Designing a nanobody against a CdiA-CT RNase A domain

The surface covered by this binder was built from helices, a short strand and neighbouring loops, and it mixed charged side chains with nonpolar ones. It belonged to a bacterial CdiA-CT RNase A domain-containing protein from Candidatus Aeolococcus gillhamiae. The binder was a nanobody of 122 residues. All structures and effects described here were computed, and none was confirmed by experiment.

Target sequence: MELDGGLRLRRPMAVEPLAVYERRGDGHTVSRHCGTTPQAEAQRLREHPWLPATGSFPDVATAQRCVETCVALNRAKVERWRRGGRPRLAIGVTMDEVIGNELRRDRWEVGRPPLPATSVRVVLKRHRGYRSGFAVLTAYPVNQNGRHPLSIHP

Starting nanobody: QVQLVESGGGSAQPGGSLRLSCAVSGSISSNTIVGWFRQAPGKQRELVARINNVDGSINYADSVKGRFTISRDNGWNTVYLQSNSLKPEDSAVYYCNVIRLNIRLGRAKSYWGQGTQVTVSS

Predicted structure:
Amino acid sequence: MELDGGLRLRRPMAVEPLAVYERRGDGHTVSRHCGTTPQAEAQRLREHPWLPATGSFPDVATAQRCVETCVALNRAKVERWRRGGRPRLAIGVTMDEVIGNELRRDRWEVGRPPLPATSVRVVLKRHRGYRSGFAVLTAYPVNQNGRHPLSIHP
Amino acid sequence: QVQLVESGGGSAQPGGSLRLSCAVSGSISSNTIVGWFRQAPGKQRELVARINNVDGSINYADSVKGRFTISRDNGWNTVYLQSNSLKPEDSAVYYCNVIRLNIRLGRAKSYWGQGTQVTVSS
């Protein structure tokens, strides 16, 4: 909580360790999108025939950093959303480095490997059990080069 | 461009303390996230502590809570990690990280130092 000279209170925007959301059943970033092999990504596409793509950060620390960066960059949007009633918010950030990969179904079907990704999508879910007022439901890397502009399924 | 130089590493006995410093060639502004990461041989780099200068929040890895304190100077050019009650499992190369945000462009840029070794005898 931060106070300024005008005695204004700010609600924290702290992102918990991602594993906390997983352990409490409020998110799946770690299990679905951290350290997954190309084989595991392919298996996820097989198990979910309508899923157009899936992505993986190399490890939890990278995912954590990307999510925290994304929330910080989108602070104003998150604050507006918290005051409203919508149950979920999707936000994004583009990093200046490769932070993971994305396997698209059309590439997998012709035997091509995942593409490197520099962009991150984060989905927040309204949740009163966290001081921030939200949980991180999911986050994943996105390769936007050559992509259809439609949203990426988690 | 931003350059980061870590210092203050070295050897310690279990239960001892070290203070790590990260000198930033440019200034740290309010649109940054700063932190310390560490990497032990054969392991992935892990978060130790960070300050989100956008909202003032501070987070620690569970393994260091109550023992380590991250801070920055008033001049916004040095980040510190006060590392108390050191354990052999704290032995690692410690890296400073700064992320600069460009809110208008929706982009972020990440900078890393070269690292400083911390060795806690077993």
């Amino acid at each position: 909580m931060e106070l300024d000279g005008g005695l204004r209170l700010r609600r924290p925007m702290a992102v918990e360790p991602l594993a906390v959301y997983e352990r409490r059943g409020d998110g799946h970033t770690v299990s679905r999108h951290c350290g997954t092999t190309p084989q595991a990504e392919a298996q996820r596409l097989r198990e979910h025939p309508w899923l157009p793509a899936t992505g993986s950060f190399p490890d939890v620390a990278t995912a954590q950093r990307c999510v925290e960066t994304c929330v910080a960059l989108n602070r104003a949007k998150v604050e507006r959303w918290r005051r409203g009633g919508r149950p979920r918010l999707a936000i994004g950030v583009t990093m200046d480095e490769v932070i993971g990969n994305e396997l698209r179904r059309d590439r997998w079907e012709v035997g091509r490997p995942p593409l490197p990704a520099t962009s991150v999508r984060v989905v927040l879910k309204r949740h009163r059990g966290y001081r921030s007022g939200f949980a991180v439901l999911t986050a994943y890397p996105v390769n936007q080069n050559g992509r259809h502009p439609l949203s990426i399924h988690p | 461009q931003v350059q980061l130089v870590e210092s203050g590493g070295g050897s310690a006995q279990p239960g001892g303390s070290l203070r790590l410093s990260c000198a930033v060639s440019g200034s740290i502004s309010s649109n940054t996230i700063v932190g310390w990461f560490r990497q032990a041989p054969g392991k992935q780099r892990e978060l130790v502590a960070r300050i989100n200068n956008v909202d003032g929040s501070i987070n620690y890895a569970d393994s260091v809570k109550g023992r380590f304190t991250i801070s920055r100077d008033n001049g916004w050019n040095t980040v510190y990690l006060q590392s108390n009650s050191l354990k052999p499992e704290d032995s690692a190369v410690y890296y400073c990280n700064v992320i600069r945000l460009n809110i208008r462009l929706g982009r972020a840029k990440s900078y890393w130092g070269q690292g400083t070794q911390v060795t806690v005898s077993s």

Residues are numbered sequentially along each chain, not by an antibody scheme. On the target, the covered patch included the helical stretch from Ala61 to Arg75, the strand from Val93 to Met95, the adjoining Asp96 and Glu97, and the loop from Met13 to Pro17. Each round made a substitution in the parent sequence, meaning the best design up to that point.

Round 1. Arg107→Lys changed a CDR3 residue that lay against the target's Thr94. No effect on affinity was predicted, and the parent stayed. The lysine only grazed Leu73, Val93 and Thr94 of the target, which suggested that arginine's guanidinium group had contributed little.

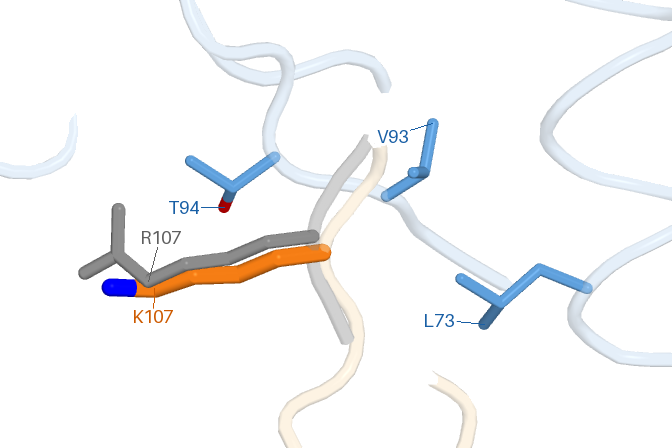
Arg107→Lys beside target Leu73, Val93 and Thr94, with the old side chain gray, the new one orange and the target's residues blue. Only one of the repeated predictions is pictured each time, with dashes for its possible hydrogen bonds; the discussion ignores those that don't recur across predictions.

Round 2. Gly106→Pro altered a CDR3 residue whose main chain was hydrogen-bonded to that of the target's Thr94. The variant was predicted to be an equivalent binder and was not kept. The bond survived, and the binder's Ser110 gained another to the target's Glu97. Proline has no amide hydrogen, so position 106 presumably bonded through its carbonyl oxygen.

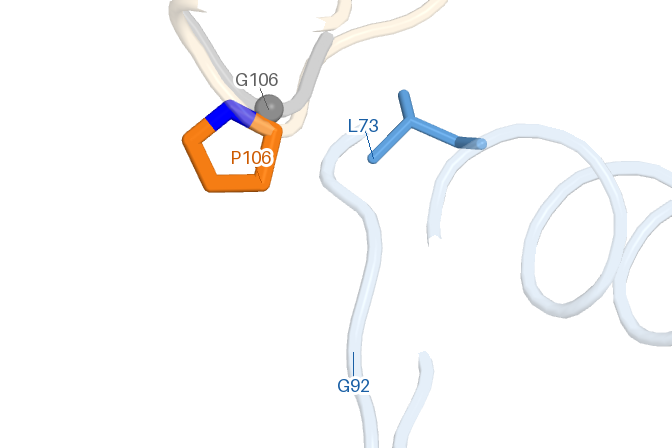
Gly106→Pro with target Leu73 and Gly92.

Round 3. Ser110→Thr added a methyl group to a CDR3 residue whose backbone bonded to the target's Asp96. The modelled interaction was neither stronger nor weaker, so serine remained. Threonine kept that bond, formed another to Asp96 and rested on the target's Glu97. The added polar contact may merely have replaced one with water.

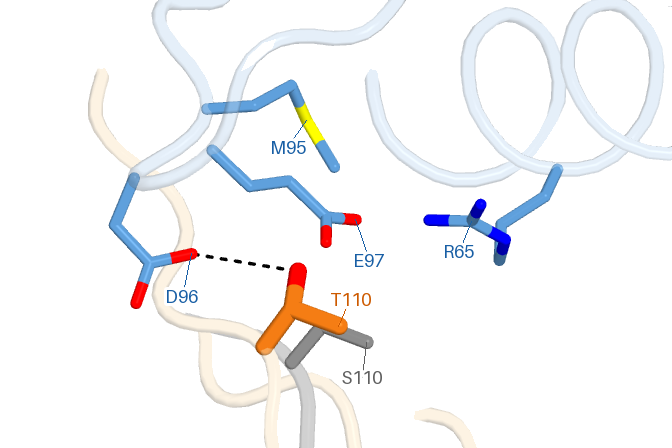
Ser110→Thr with target Arg65, Met95, Asp96 and Glu97.

Round 4. Ser110→Val replaced the same serine, again bonded through its backbone to target Asp96. The predicted association improved, and Val110 entered the parent sequence. Valine preserved the bond and lay against the target's Glu97. Threonine had done both too, so contacts alone did not explain the gain. The two side chains are nearly identical in shape, and valine's lack of a hydroxyl may have made it easier to bury.

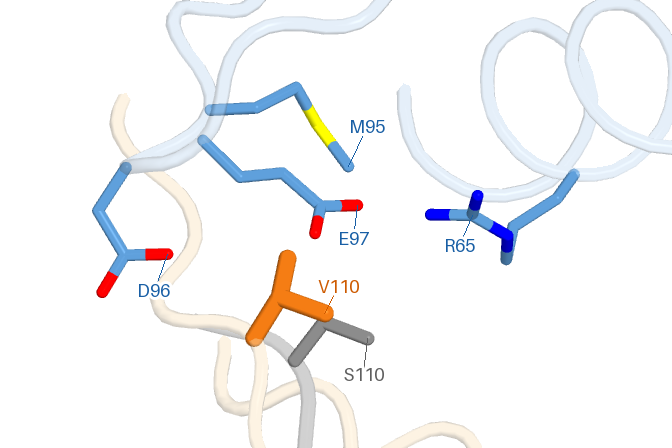
Ser110→Val with target Arg65, Met95, Asp96 and Glu97.

Round 5. Gly106→Asn put a polar side chain on the CDR3 glycine that paired with the main chain of target Thr94. The computed affinity was about the same, and glycine stayed. Asparagine made the same backbone bond and added nothing, as would be expected of a contact that needs no side chain.

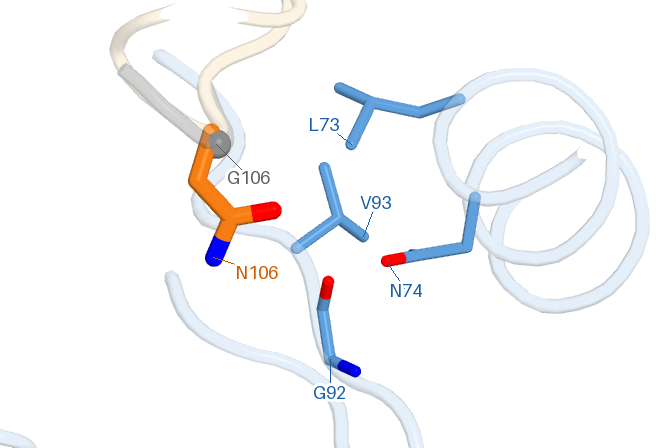
Gly106→Asn with target Leu73, Asn74, Gly92 and Val93.

Round 6. Asn97→Gly removed a side chain at the base of CDR3 that only brushed the target's Arg65. The predicted effect on affinity was severely detrimental, and the substitution was dropped. Glycine made no steady contact, and the nanobody adopted a different pose. So faint a lost contact could hardly account for this; the asparagine may instead have supported the shape of the loop.

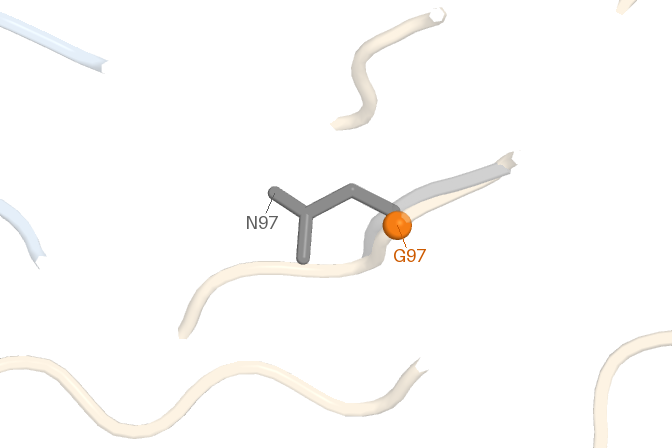
Asn97→Gly, with the parent superimposed on the variant and no target residue near enough to be drawn.

Round 7. Ala108→Tyr enlarged a CDR3 residue that sat against the target's Met95 and made main-chain hydrogen bonds with its Thr94 and Asp96. The variant was predicted to be a far poorer binder and was discarded. It could not be placed on the target with confidence. Backbone pairing holds two chains close together, and there was probably no room for an aromatic ring.

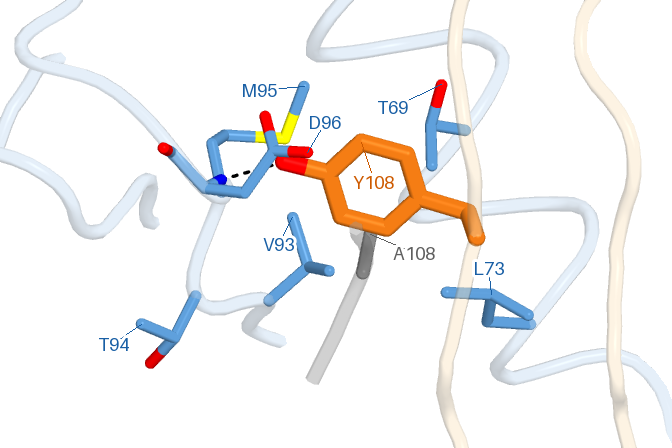
Ala108→Tyr with target Thr69, Leu73 and Val93 through Asp96.

Round 8. Leu101→His changed a CDR3 side chain resting on Ala72 and Leu73 of the target helix. The modelled interaction became much weaker, so leucine was retained. No reliable binding arrangement emerged. A flat, polar imidazole was probably a poor match for this aliphatic patch.

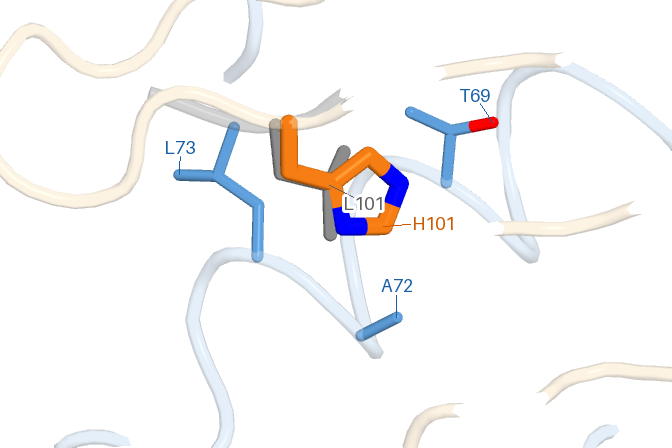
Leu101→His with target Thr69, Ala72 and Leu73.

Round 9. Leu101→Gly removed the same side chain from target Ala72 and Leu73. The predicted association deteriorated sharply, and the parent stood. Glycine scarcely reached Leu73. The binder's Ile99 and Ile103 picked up contacts with target Thr69 and Leu73, respectively, without making up the loss. Together with histidine, this suggested that the site needed both bulk and nonpolar character.

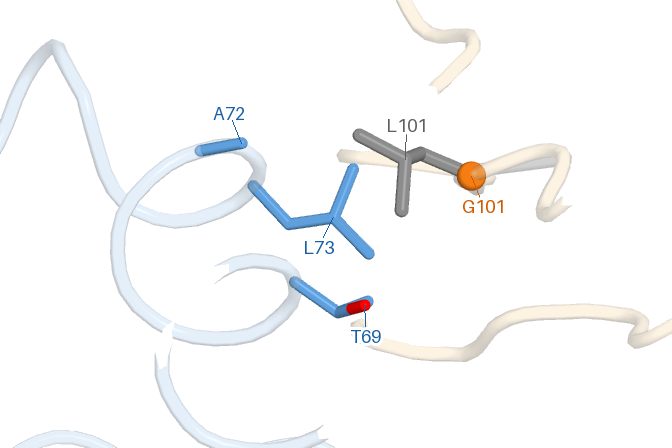
Leu101→Gly with target Thr69, Ala72 and Leu73.

Round 10. Asn59→Tyr replaced a CDR2 residue that, in this parent, made only glancing contact with the target's Glu68. The expected affinity was essentially unchanged, and asparagine stayed. Tyrosine lay against the target's Pro17. Aromatic rings often pair well with proline, but here the pairing seemed worth no more than what it replaced.

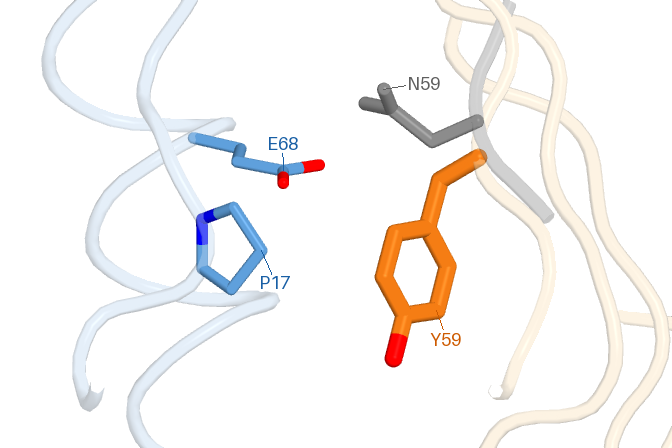
Asn59→Tyr with target Pro17 and Glu68.

Round 11. Arg50→Leu replaced a CDR2 arginine that lay against the target's Glu68 and formed a salt bridge with it. The predicted effect on affinity was beneficial, and Leu50 joined Val110 in the parent. Leucine still touched Glu68, while the binder's Ile33 and Phe37 gained contacts with target Glu68 and Ala61, respectively. The binder's Arg45 also came near the like-charged Arg65 of the target. The shorter, neutral side chain probably let the surfaces settle together, outweighing both that repulsion and the lost salt bridge.

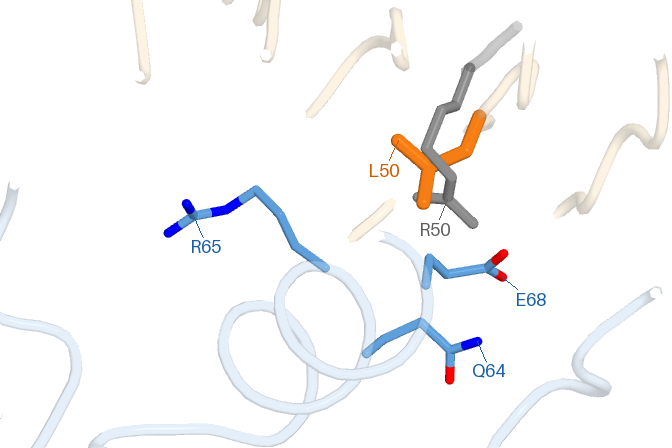
Arg50→Leu with target Gln64, Arg65 and Glu68.

Round 12. Gly106→Asn was tried in the updated parent, where glycine still paired with the backbone of target Thr94. The result was predicted to be an equivalent binder and was not adopted. Asparagine kept the pairing, touched the target's Leu73 and bonded to the backbone of its Gly92. Elsewhere, binder Leu50 reached target Arg65 and binder Arg45 moved away from it, while binder Asp55 left target Pro12. These changes apparently cancelled out or mattered little.

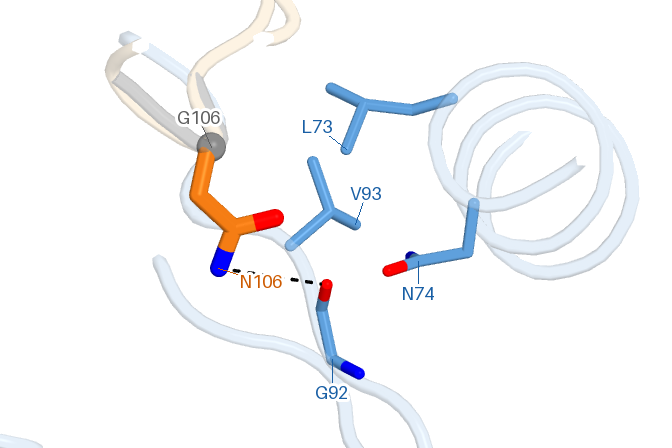
Gly106→Asn with target Leu73, Asn74, Gly92 and Val93.

Round 13. Asn59→Asp charged a CDR2 residue that now hydrogen-bonded to the target's Glu68 and to the backbone of its Val15. The computed interaction was far weaker, so asparagine remained. Aspartate lost those bonds and set a negative charge beside Glu68. The binder's Leu47 and Asp55 also parted from target Gln64 and Pro12, respectively. Since neutral tyrosine had been tolerated in an earlier parent, repulsion was the likeliest cause.

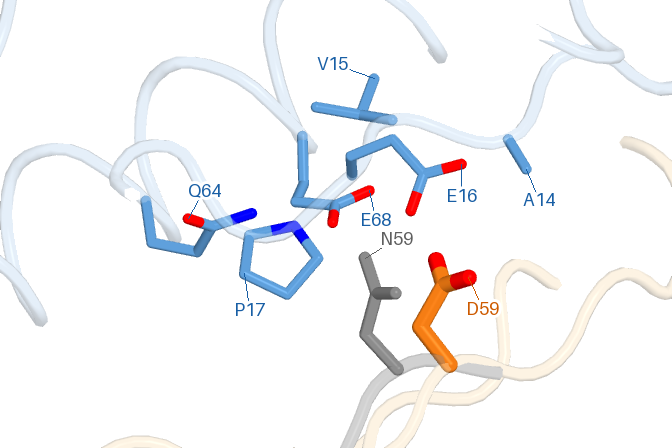
Asn59→Asp with target Ala14 through Pro17, Gln64 and Glu68.

Round 14. Ala108→His changed the CDR3 alanine that rested on target Met95 and paired with the backbone of target Thr94 and Asp96. The predicted association deteriorated greatly, and alanine was kept. Histidine touched the target's Leu73 and Met95 and bonded to the backbone of its Asp96, but the pairing with Thr94 vanished at both binder positions 106 and 108. The binder's Leu101 also lost target Ala72. As with tyrosine, the ring was probably too large, and here it seemed to lever the loop off the strand.

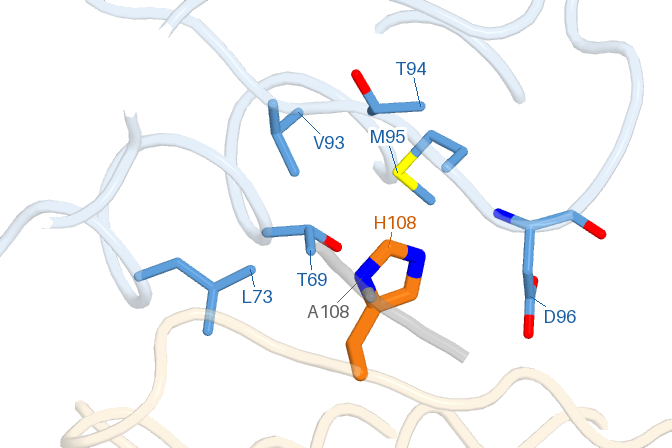
Ala108→His with target Thr69, Leu73 and Val93 through Asp96.

Round 15. Ser57→Met lengthened a CDR2 residue that lightly touched the target's Pro12 and Ala14. The modelled affinity was about the same, and serine stayed. Methionine made fuller contact with both, but the binder's Asp55 lost its contact with Pro12, so one interaction may simply have been traded for another.

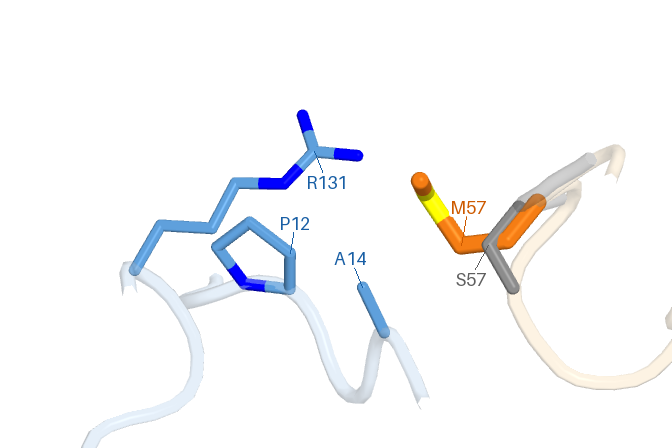
Ser57→Met with target Pro12, Ala14 and Arg131.

Round 16. Asp55→Leu replaced a CDR2 residue that touched the target's Pro12, bonded to the backbone of its Met13 and formed a salt bridge with its Arg75. The predicted effect on affinity was beneficial, and Leu55 was carried forward. Leucine nestled among target Met13, Val71, Ala72 and Arg75. The binder's Asn52 gained hydrogen bonds to target Glu68, its Asn59 reached target Pro17, and its Arg45 moved away from target Arg65. This largely nonpolar site probably suited leucine better than a carboxylate, which is costly to strip of water.

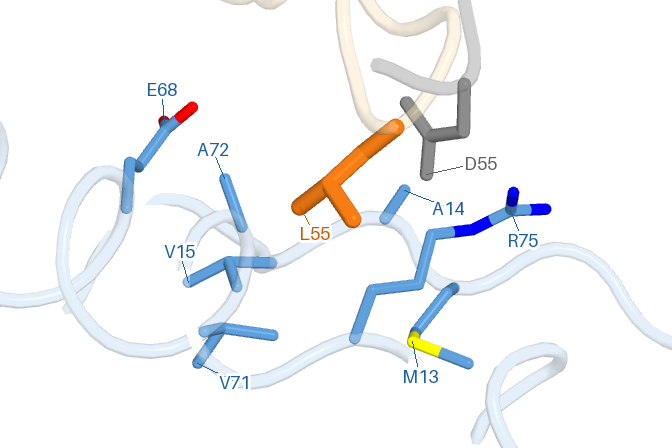
Asp55→Leu with target Met13, Ala14, Val15, Glu68, Val71, Ala72 and Arg75.

Round 17. Arg107→Phe exchanged a CDR3 arginine that, in this parent, only skimmed the target's Leu73, Val93 and Thr94. The variant was predicted to be an equivalent binder, so arginine remained. Phenylalanine lay against Thr94. With lysine also tolerated, neither the charge nor the exact shape of this side chain seemed to matter much.

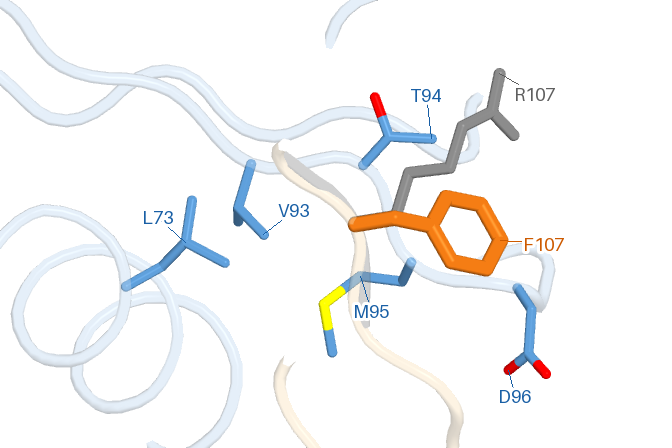
Arg107→Phe with target Leu73 and Val93 through Asp96.

The best design overall carried Arg50→Leu/Asp55→Leu/Ser110→Val. It was predicted to bind far better than the starting nanobody, and its interface was modelled with confidence.

Final nanobody: QVQLVESGGGSAQPGGSLRLSCAVSGSISSNTIVGWFRQAPGKQRELVALINNVLGSINYADSVKGRFTISRDNGWNTVYLQSNSLKPEDSAVYYCNVIRLNIRLGRAKVYWGQGTQVTVSS

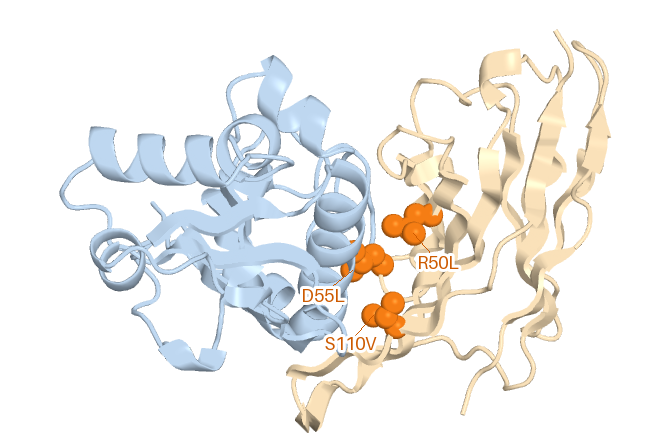
The whole final complex, with the target pale blue, the binder pale orange and the side chains that differ from the start shown as orange spheres.

Taken together, the predictions favored a binder that paired its CDR3 backbone with the target's Thr94 and Asp96 and covered the helical face with aliphatic side chains. Along the strand, they favored small alanine at binder position 108 and valine at 110, both against target Met95 in the final model, while positions 106 and 107 tolerated variety. On the helix, they favored leucine at binder position 101 over target Ala72 and Leu73, at 55 among target Met13, Val71, Ala72 and Arg75, and at 50 against target Glu68. At 50 and 55, leucine did better than a salt bridge, and Glu68 was instead met by neutral hydrogen bonds from the binder's Asn52 and Asn59. The changes to avoid in the binder, by these predictions, were a ring at 108, a polar ring or missing side chain at 101, a negative charge at 59, and glycine in place of Asn97.